# Side-chain swaps in a nanobody against a Frackibacter proteinase inhibitor

The target is an intracellular proteinase inhibitor from an unclassified Candidatus Frackibacter.

Target sequence: MQNYHGNIVLRAYDPKSKKLTTEKEVPVSVLVGQEQNYDLEVKSLHAQSVATGHLLSLDLYNSGNAFCEPETDLIIKDAEGKFVERVALNLPEGVDRILPLRNQRVVGIAKNLKPGKYTAEINIKNEGKDLISTKKEFKVEAKN

Starting nanobody, numbered sequentially along the chain: EVQLVESGGGLVQAGGSLRLSCVASGIEVSRMAAAWYRQPPGNERDWVATIFREQIFYADSVKGRFTVSRDNAKNTLYLQMNSLEPEDTATYYCWDAYLDIWGQGTLVTVSS

In silico complex, binder last:
Amino acid sequence: MQNYHGNIVLRAYDPKSKKLTTEKEVPVSVLVGQEQNYDLEVKSLHAQSVATGHLLSLDLYNSGNAFCEPETDLIIKDAEGKFVERVALNLPEGVDRILPLRNQRVVGIAKNLKPGKYTAEINIKNEGKDLISTKKEFKVEAKN
Amino acid sequence: EVQLVESGGGLVQAGGSLRLSCVASGIEVSRMAAAWYRQPPGNERDWVATIFREQIFYADSVKGRFTVSRDNAKNTLYLQMNSLEPEDTATYYCWDAYLDIWGQGTLVTVSS
Repeated sequence: MQNYHGNIVLRAYDPKSKKLTTEKEVPVSVLVGQEQNYDLEVKSLHAQSVATGHLLSLDLYNSGNAFCEPETDLIIKDAEGKFVERVALNLPEGVDRILPLRNQRVVGIAKNLKPGKYTAEINIKNEGKDLISTKKEFKVEAKN
Repeated sequence: EVQLVESGGGLVQAGGSLRLSCVASGIEVSRMAAAWYRQPPGNERDWVATIFREQIFYADSVKGRFTVSRDNAKNTLYLQMNSLEPEDTATYYCWDAYLDIWGQGTLVTVSS
């Protein structure tokens, strides 16, 4: 089974007039009583120049039946295989999970990339446990 | 539907100031990994400034003259441009990295 997502609507009424005074939606997620399957697909990795640094974007897809709270780290190596930089990639502010059957981009900033070819060793943990270890090659273009 | 709409462009004399706005809808500006780019006439799009979480970055050509800020209540990203020079003439775009979406741009012309 999968996570189920919805809202609880809270309504408050004036006890004398019986008129609605306040309404608030509270988002909730419920995992229904099955073995959890944590499965993320690592899609494309993009680099965009943003000063003396680069904005790195990694596309993820949750093909599992449970939400994931990914901790994504990239170990970037140059064309000779030498370590360049470690970059943490994050979910947007206020987003702490990737729901089943949803795409989500994670983003971070690399400060030490020059034009050239690189390999990103992508390591993703969910709740402190290793979930994915894979590699993606990418290229950094000369800044225009 | 998510949209970014720039405004505030126009004609200004060198040394003047303009404030550009990027109004977001369908997404909270506080959740963006947002940047300003500009495309000078006949040239490629150049990066201007980025705001990502607590970090703000500027291209060397605008540092000290331009300031990026957010107004969460109006769901708007701003680019305050001071001490404008003719070289700042361009169409200015806002962009969000998380959704990879661009606005349609606003034209800034700086005259001598």

All structures and outcomes here are computational predictions, not laboratory measurements.

## R31Y and F52I

Swapping in R31Y and F52I loosens the predicted hold on the target relative to the starting nanobody, which remains the reference. Binder R31 in CDR1 originally hydrogen-bonds to the backbone of target E93, while F52 in CDR2 covers target V107, G108 and I109. The variant cannot be placed reliably, and neither swap can be blamed alone.

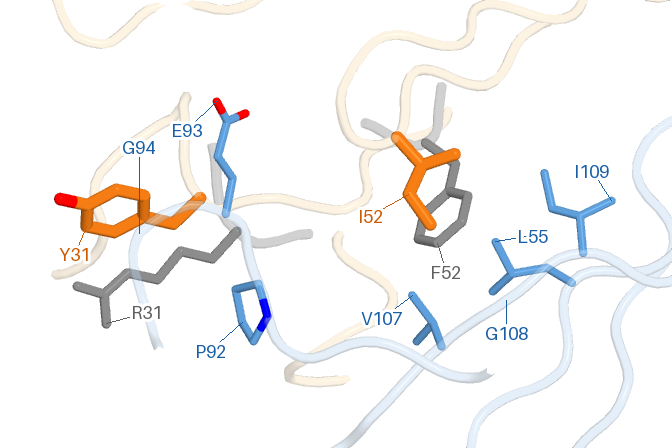
R31Y and F52I, with old side chains gray, new ones orange, and target residues including E93, V107 and I109 blue. Here and below, any dashes link polar atoms that lie close in one sampled model; the text counts only contacts that most of the models share.

## M32D and F52Y

Together, M32D and F52Y seem to help predicted binding. Binder D32 hydrogen-bonds to the backbone of target E93 despite their like charges, whereas M32 had no steady contact. Binder Y52 keeps the phenylalanine's contacts, reaches target L55, and hydrogen-bonds to target N90 and the V107 backbone. Binder R70 also gains a salt bridge to target E93. Either swap could contribute, and both enter the reference.

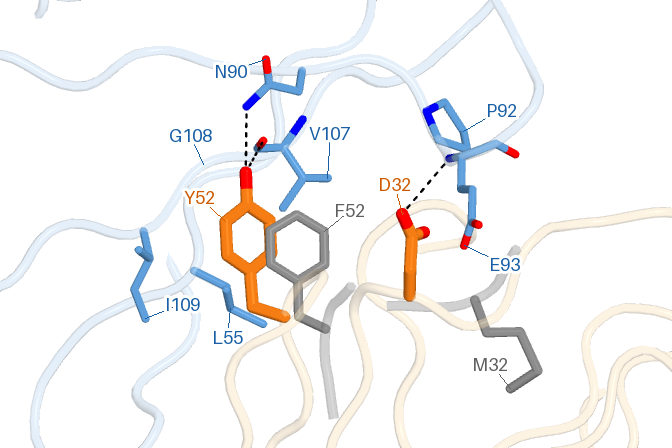
M32D and F52Y with target L55, N90, E93 and V107.

## Y52W and L99F

Y52W with L99F brings a predicted loss in complex formation. In the reference, binder Y52 hydrogen-bonds to target N90, and L99 in CDR3 makes a backbone hydrogen bond to target R105. The variant's placement is uncertain. Tryptophan's bulk and missing hydroxyl may be responsible, but L99F is not excluded.

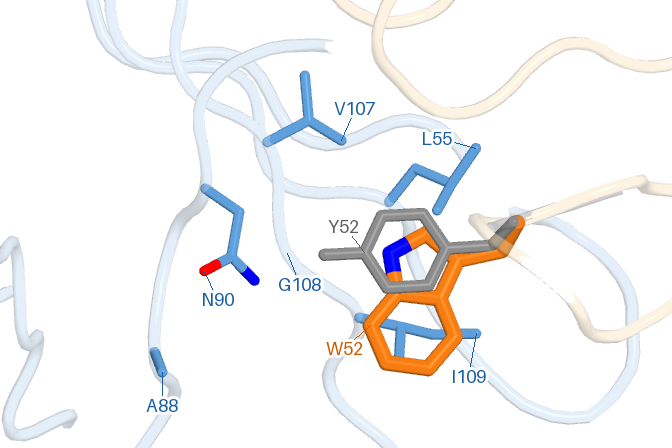
Y52W, overlaid on the reference pose, with target N90, V107 and I109.

## Y52R and D100N

The Y52R and D100N variant is predicted to bind far worse. No dependable arrangement emerges. The binder trades its ring against target V107 to I109 for a flexible cation and loses a negative charge beside target R105, either of which could be costly.

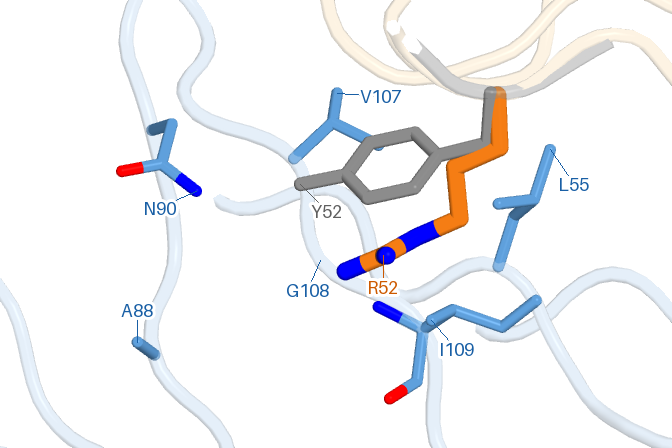
Y52R, overlaid on the reference pose, with target N90, V107 and I109.

## T50V and D100Y

Against the reference, the T50V and D100Y variant has weaker computed binding. Binder T50 had touched target V50, and binder D100 target R105, but neither replacement keeps a steady contact. The nanobody shifts, also losing links to target N90 and the salt bridge to target E93, so the cost may extend beyond the swapped sites.

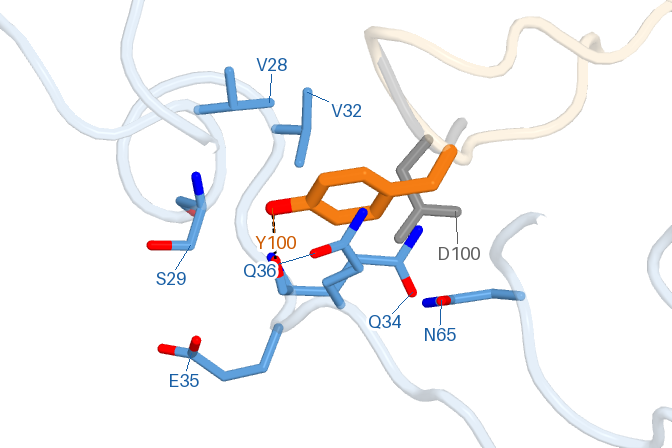
D100Y, with the reference overlaid on the new pose, near target V32, Q34 and E35.

## Y98M

When Y98M is introduced, predicted binding is greatly weakened. Binder Y98 in CDR3 lies against target L91, P92, V106 and V107, bridging a loop and a strand. With methionine the complex is poorly defined, suggesting that a slim hydrophobic chain cannot replace the broad phenolic ring.

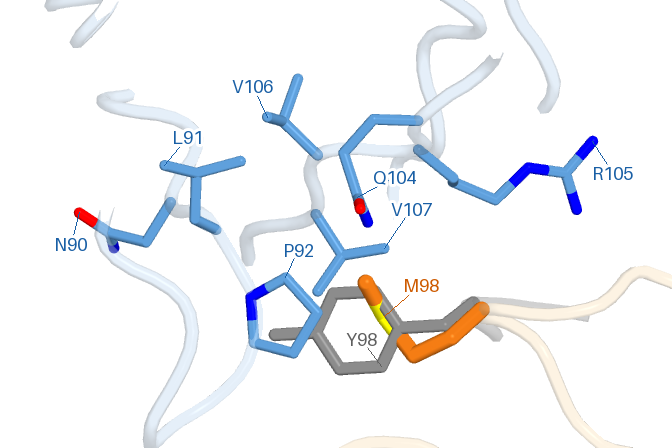
Y98M with target L91, P92, V106 and V107.

## R31L and E54D

R31L and E54D tighten the modelled hold on the target. Neither binder position makes steady contact before or after, so direct interactions do not explain the gain. Elsewhere, binder R53 gains contact with target E93 and binder F57 with target V50 and A51, while some other contacts lapse. This variant becomes the reference.

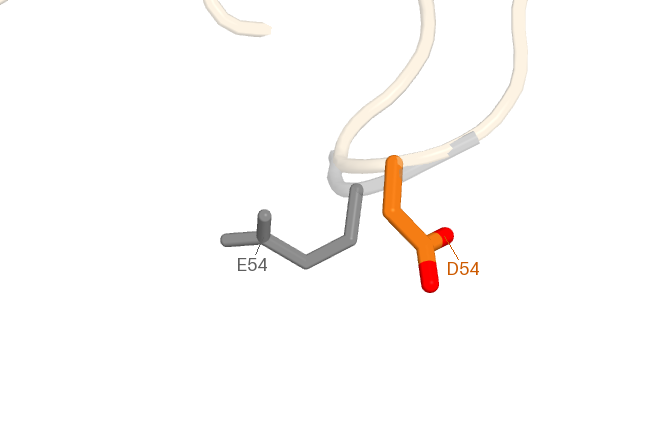
E54D, with no target residue near enough to draw.

## A97V

A97V appears to favor binding in the prediction. Binder V97 retains alanine's backbone hydrogen bond to target R105 and adds contact with target L55 and V107, plausibly filling space on this hydrophobic patch. Neighboring Y98 gains hydrogen bonds to the backbone of target N90 and L91, although binder Y52 and W95 lose touch with target L55. The swap joins the reference.

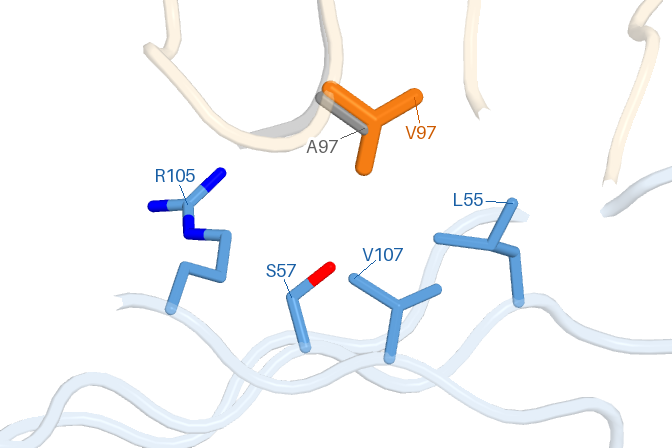
A97V, with the earlier binder overlaid on the new pose, beside target L55, R105 and V107.

## D32R and Y98M

The computed consequence of D32R with Y98M is a large loss in complex formation. The swaps remove the binder's aspartate at target E93 and its tyrosine at target L91 and P92, and no reliable pose results. Y98M was already damaging alone, so the arginine's effect is unclear.

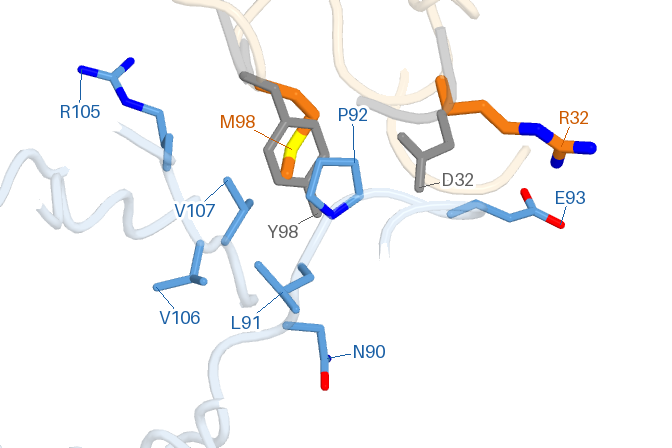
D32R and Y98M with target L91, P92, E93 and V107.

## S30F

The S30F variant is expected to bind about as well as the reference, which stands. Binder S30 only grazes target E93, and phenylalanine finds no steady partner, consistent with a peripheral position.

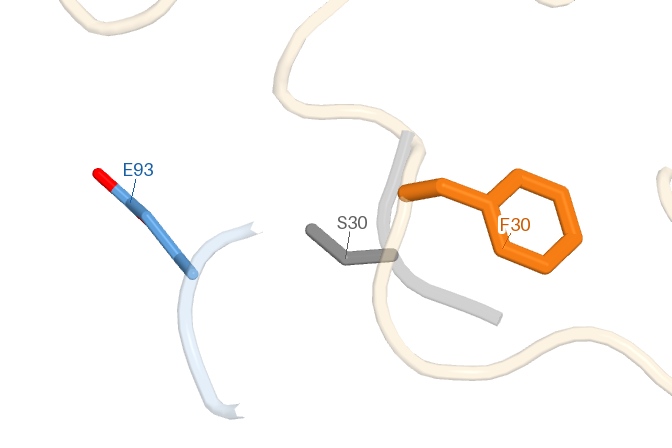
S30F with target E93.

## D32M

Compared with the reference, the D32M variant has much weaker predicted binding. Restoring methionine removes the hydrogen bond to the target E93 backbone. Binder Y52 also loses its hydrogen bond to target N90, and binder R53 its bond to the target L91 backbone. This isolated swap suggests that aspartate organizes the surrounding polar contacts, outweighing any charge repulsion.

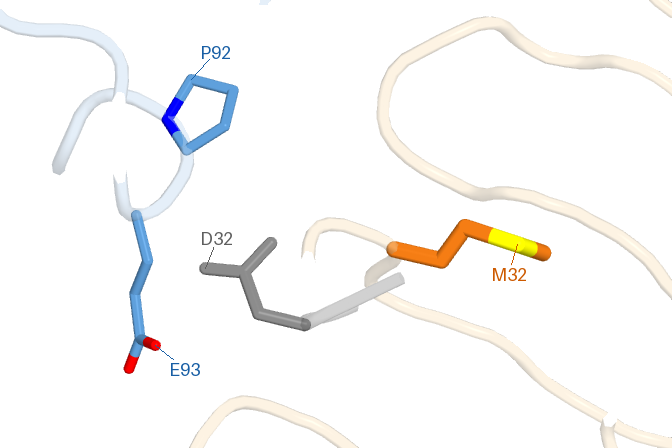
D32M with target P92 and E93.

## D32F and D100V

Introducing D32F and D100V sharply weakens modelled binding. Binder F32 still touches target E93, and binder V100 target R105, but the respective hydrogen bond and salt bridge disappear. Hydrogen bonds to the target L91 backbone go too. Nonpolar contact seems a poor substitute, though each swap's share is unknown.

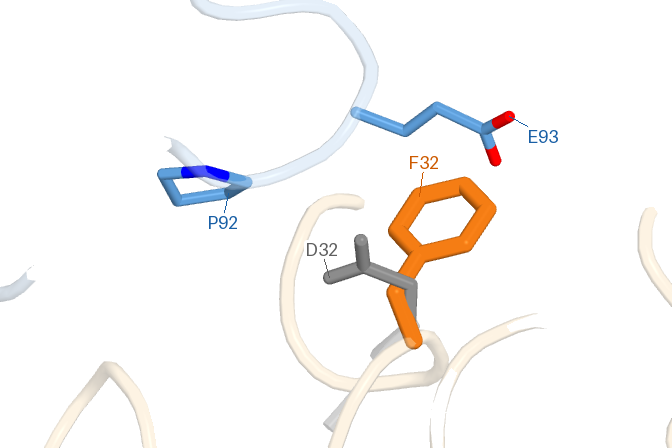
D32F with target P92 and E93.

## R53N and Y98M

R53N and Y98M leave the predicted hold far looser. Both original binder residues hydrogen-bond to the backbone of target L91, and without them the nanobody has no well-defined placement. Y98M could account for this by itself, so little follows about R53N.

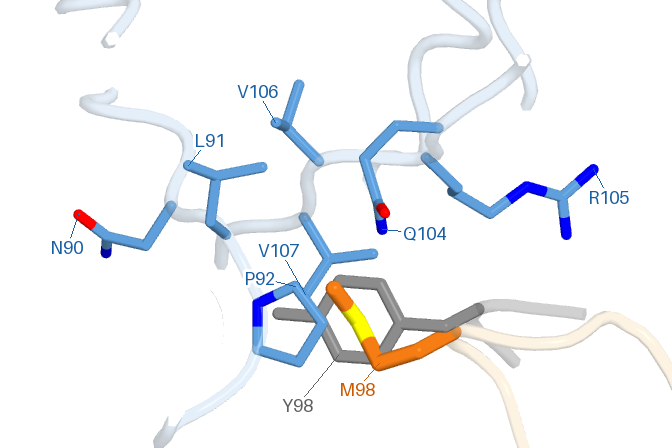
Y98M with target N90, L91, P92 and R105.

## S30K and D54T

S30K and D54T seem not to matter for predicted binding, and neither is kept. Binder K30, like serine, merely brushes target E93 despite its complementary charge. Binder position 54 lacks steady contact with either side chain.

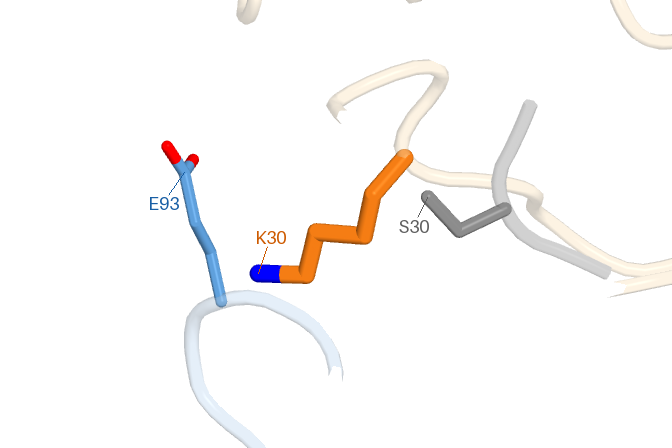
S30K with target E93.

## T50H and F57Y

T50H with F57Y produces a large loss in computed complex formation. In the reference, both CDR2 residues rest against target V50, and binder F57 also meets target I109. Larger, more polar groups may fit this hydrophobic surface badly, but the variant's geometry is too uncertain to tell.

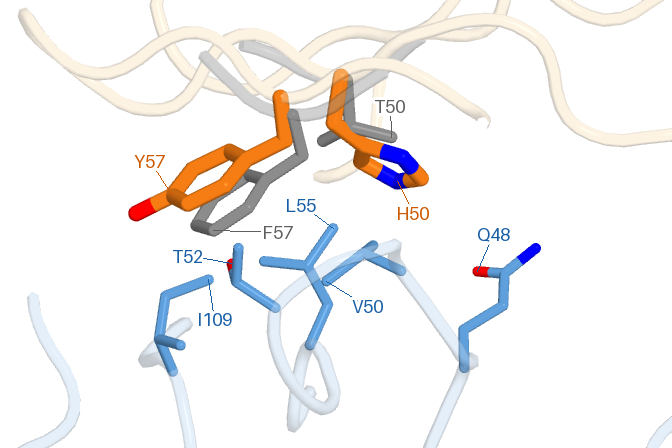
T50H and F57Y with target Q48, V50 and I109.

## E28W and S30N

The E28W and S30N variant is predicted to bind about the same, leaving the reference unchanged. Binder W28 skims target N7 and E25, where glutamate had no steady partner. Binder N30 turns serine's marginal contact into a hydrogen bond to the target E93 backbone, without evident benefit.

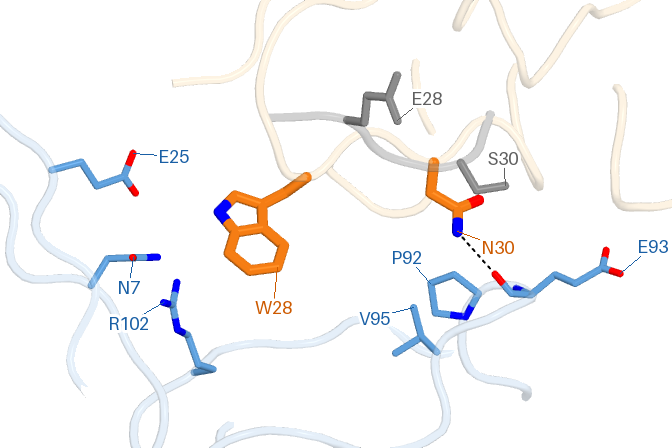
E28W and S30N, with the reference overlaid on the new pose, near target N7, E25 and E93.

## Y52T

Relative to the reference, the Y52T variant shows weaker predicted binding. Binder T52 only glances off target L55 and I109, losing tyrosine's hydrogen bonds to target N90 and V107. Threonine has a hydroxyl but apparently lacks the necessary reach and surface.

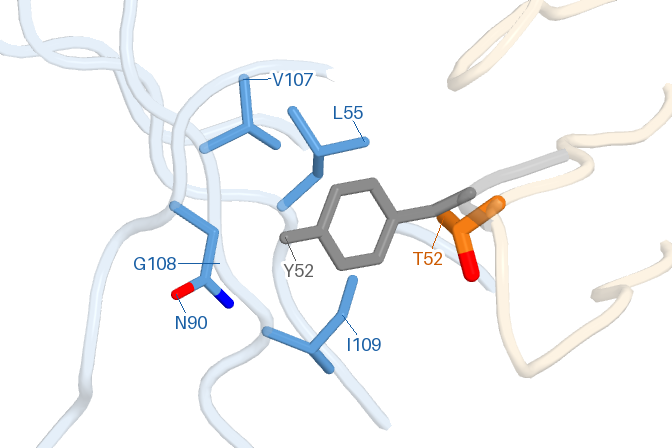
Y52T with target L55, N90, V107 and I109.

## Final design and target preferences

The best design carries R31L, M32D, F52Y, E54D and A97V. It is predicted to bind far better than the starting nanobody, with a confidently modelled interface.

Final sequence: EVQLVESGGGLVQAGGSLRLSCVASGIEVSLDAAAWYRQPPGNERDWVATIYRDQIFYADSVKGRFTVSRDNAKNTLYLQMNSLEPEDTATYYCWDVYLDIWGQGTLVTVSS

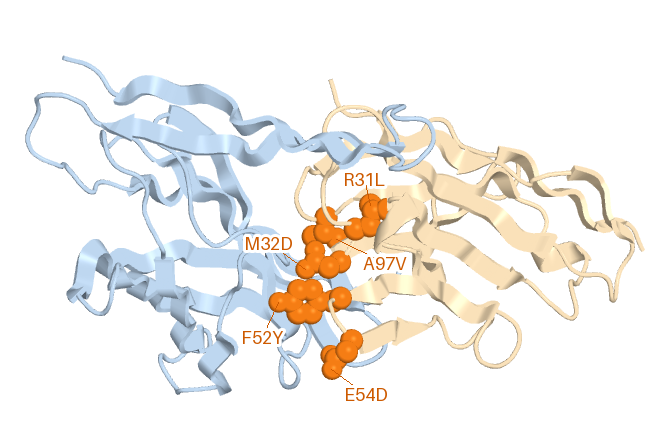
The final complex, with the target pale blue, the binder pale orange, and side chains differing from the start as orange spheres.

The predictions favor a binder that covers the target's hydrophobic strand residues while hydrogen-bonding to its N90 to E93 loop. Tyrosines at binder positions 52 and 98 do both. Valine is favored over alanine at binder position 97, against target L55 and V107, and aspartate at position 32, beside the target E93 backbone.

Around this core, binder W47, T50 and F57 cover target V50, and binder R53 bonds to the target L91 backbone. Binder R70 and D100 form salt bridges with target E93 and R105, respectively. These contacts look worth preserving, although no variant isolates their contributions.

The predictions disfavor methionine at binder position 32 or 98 and threonine at 52. Paired swaps also caution, less directly, against isoleucine, tryptophan or arginine at 52, removing the charge at 100, and altering T50 or F57. The swaps tried at binder positions 28 and 30 offer no predicted gain, even when they add a hydrogen bond.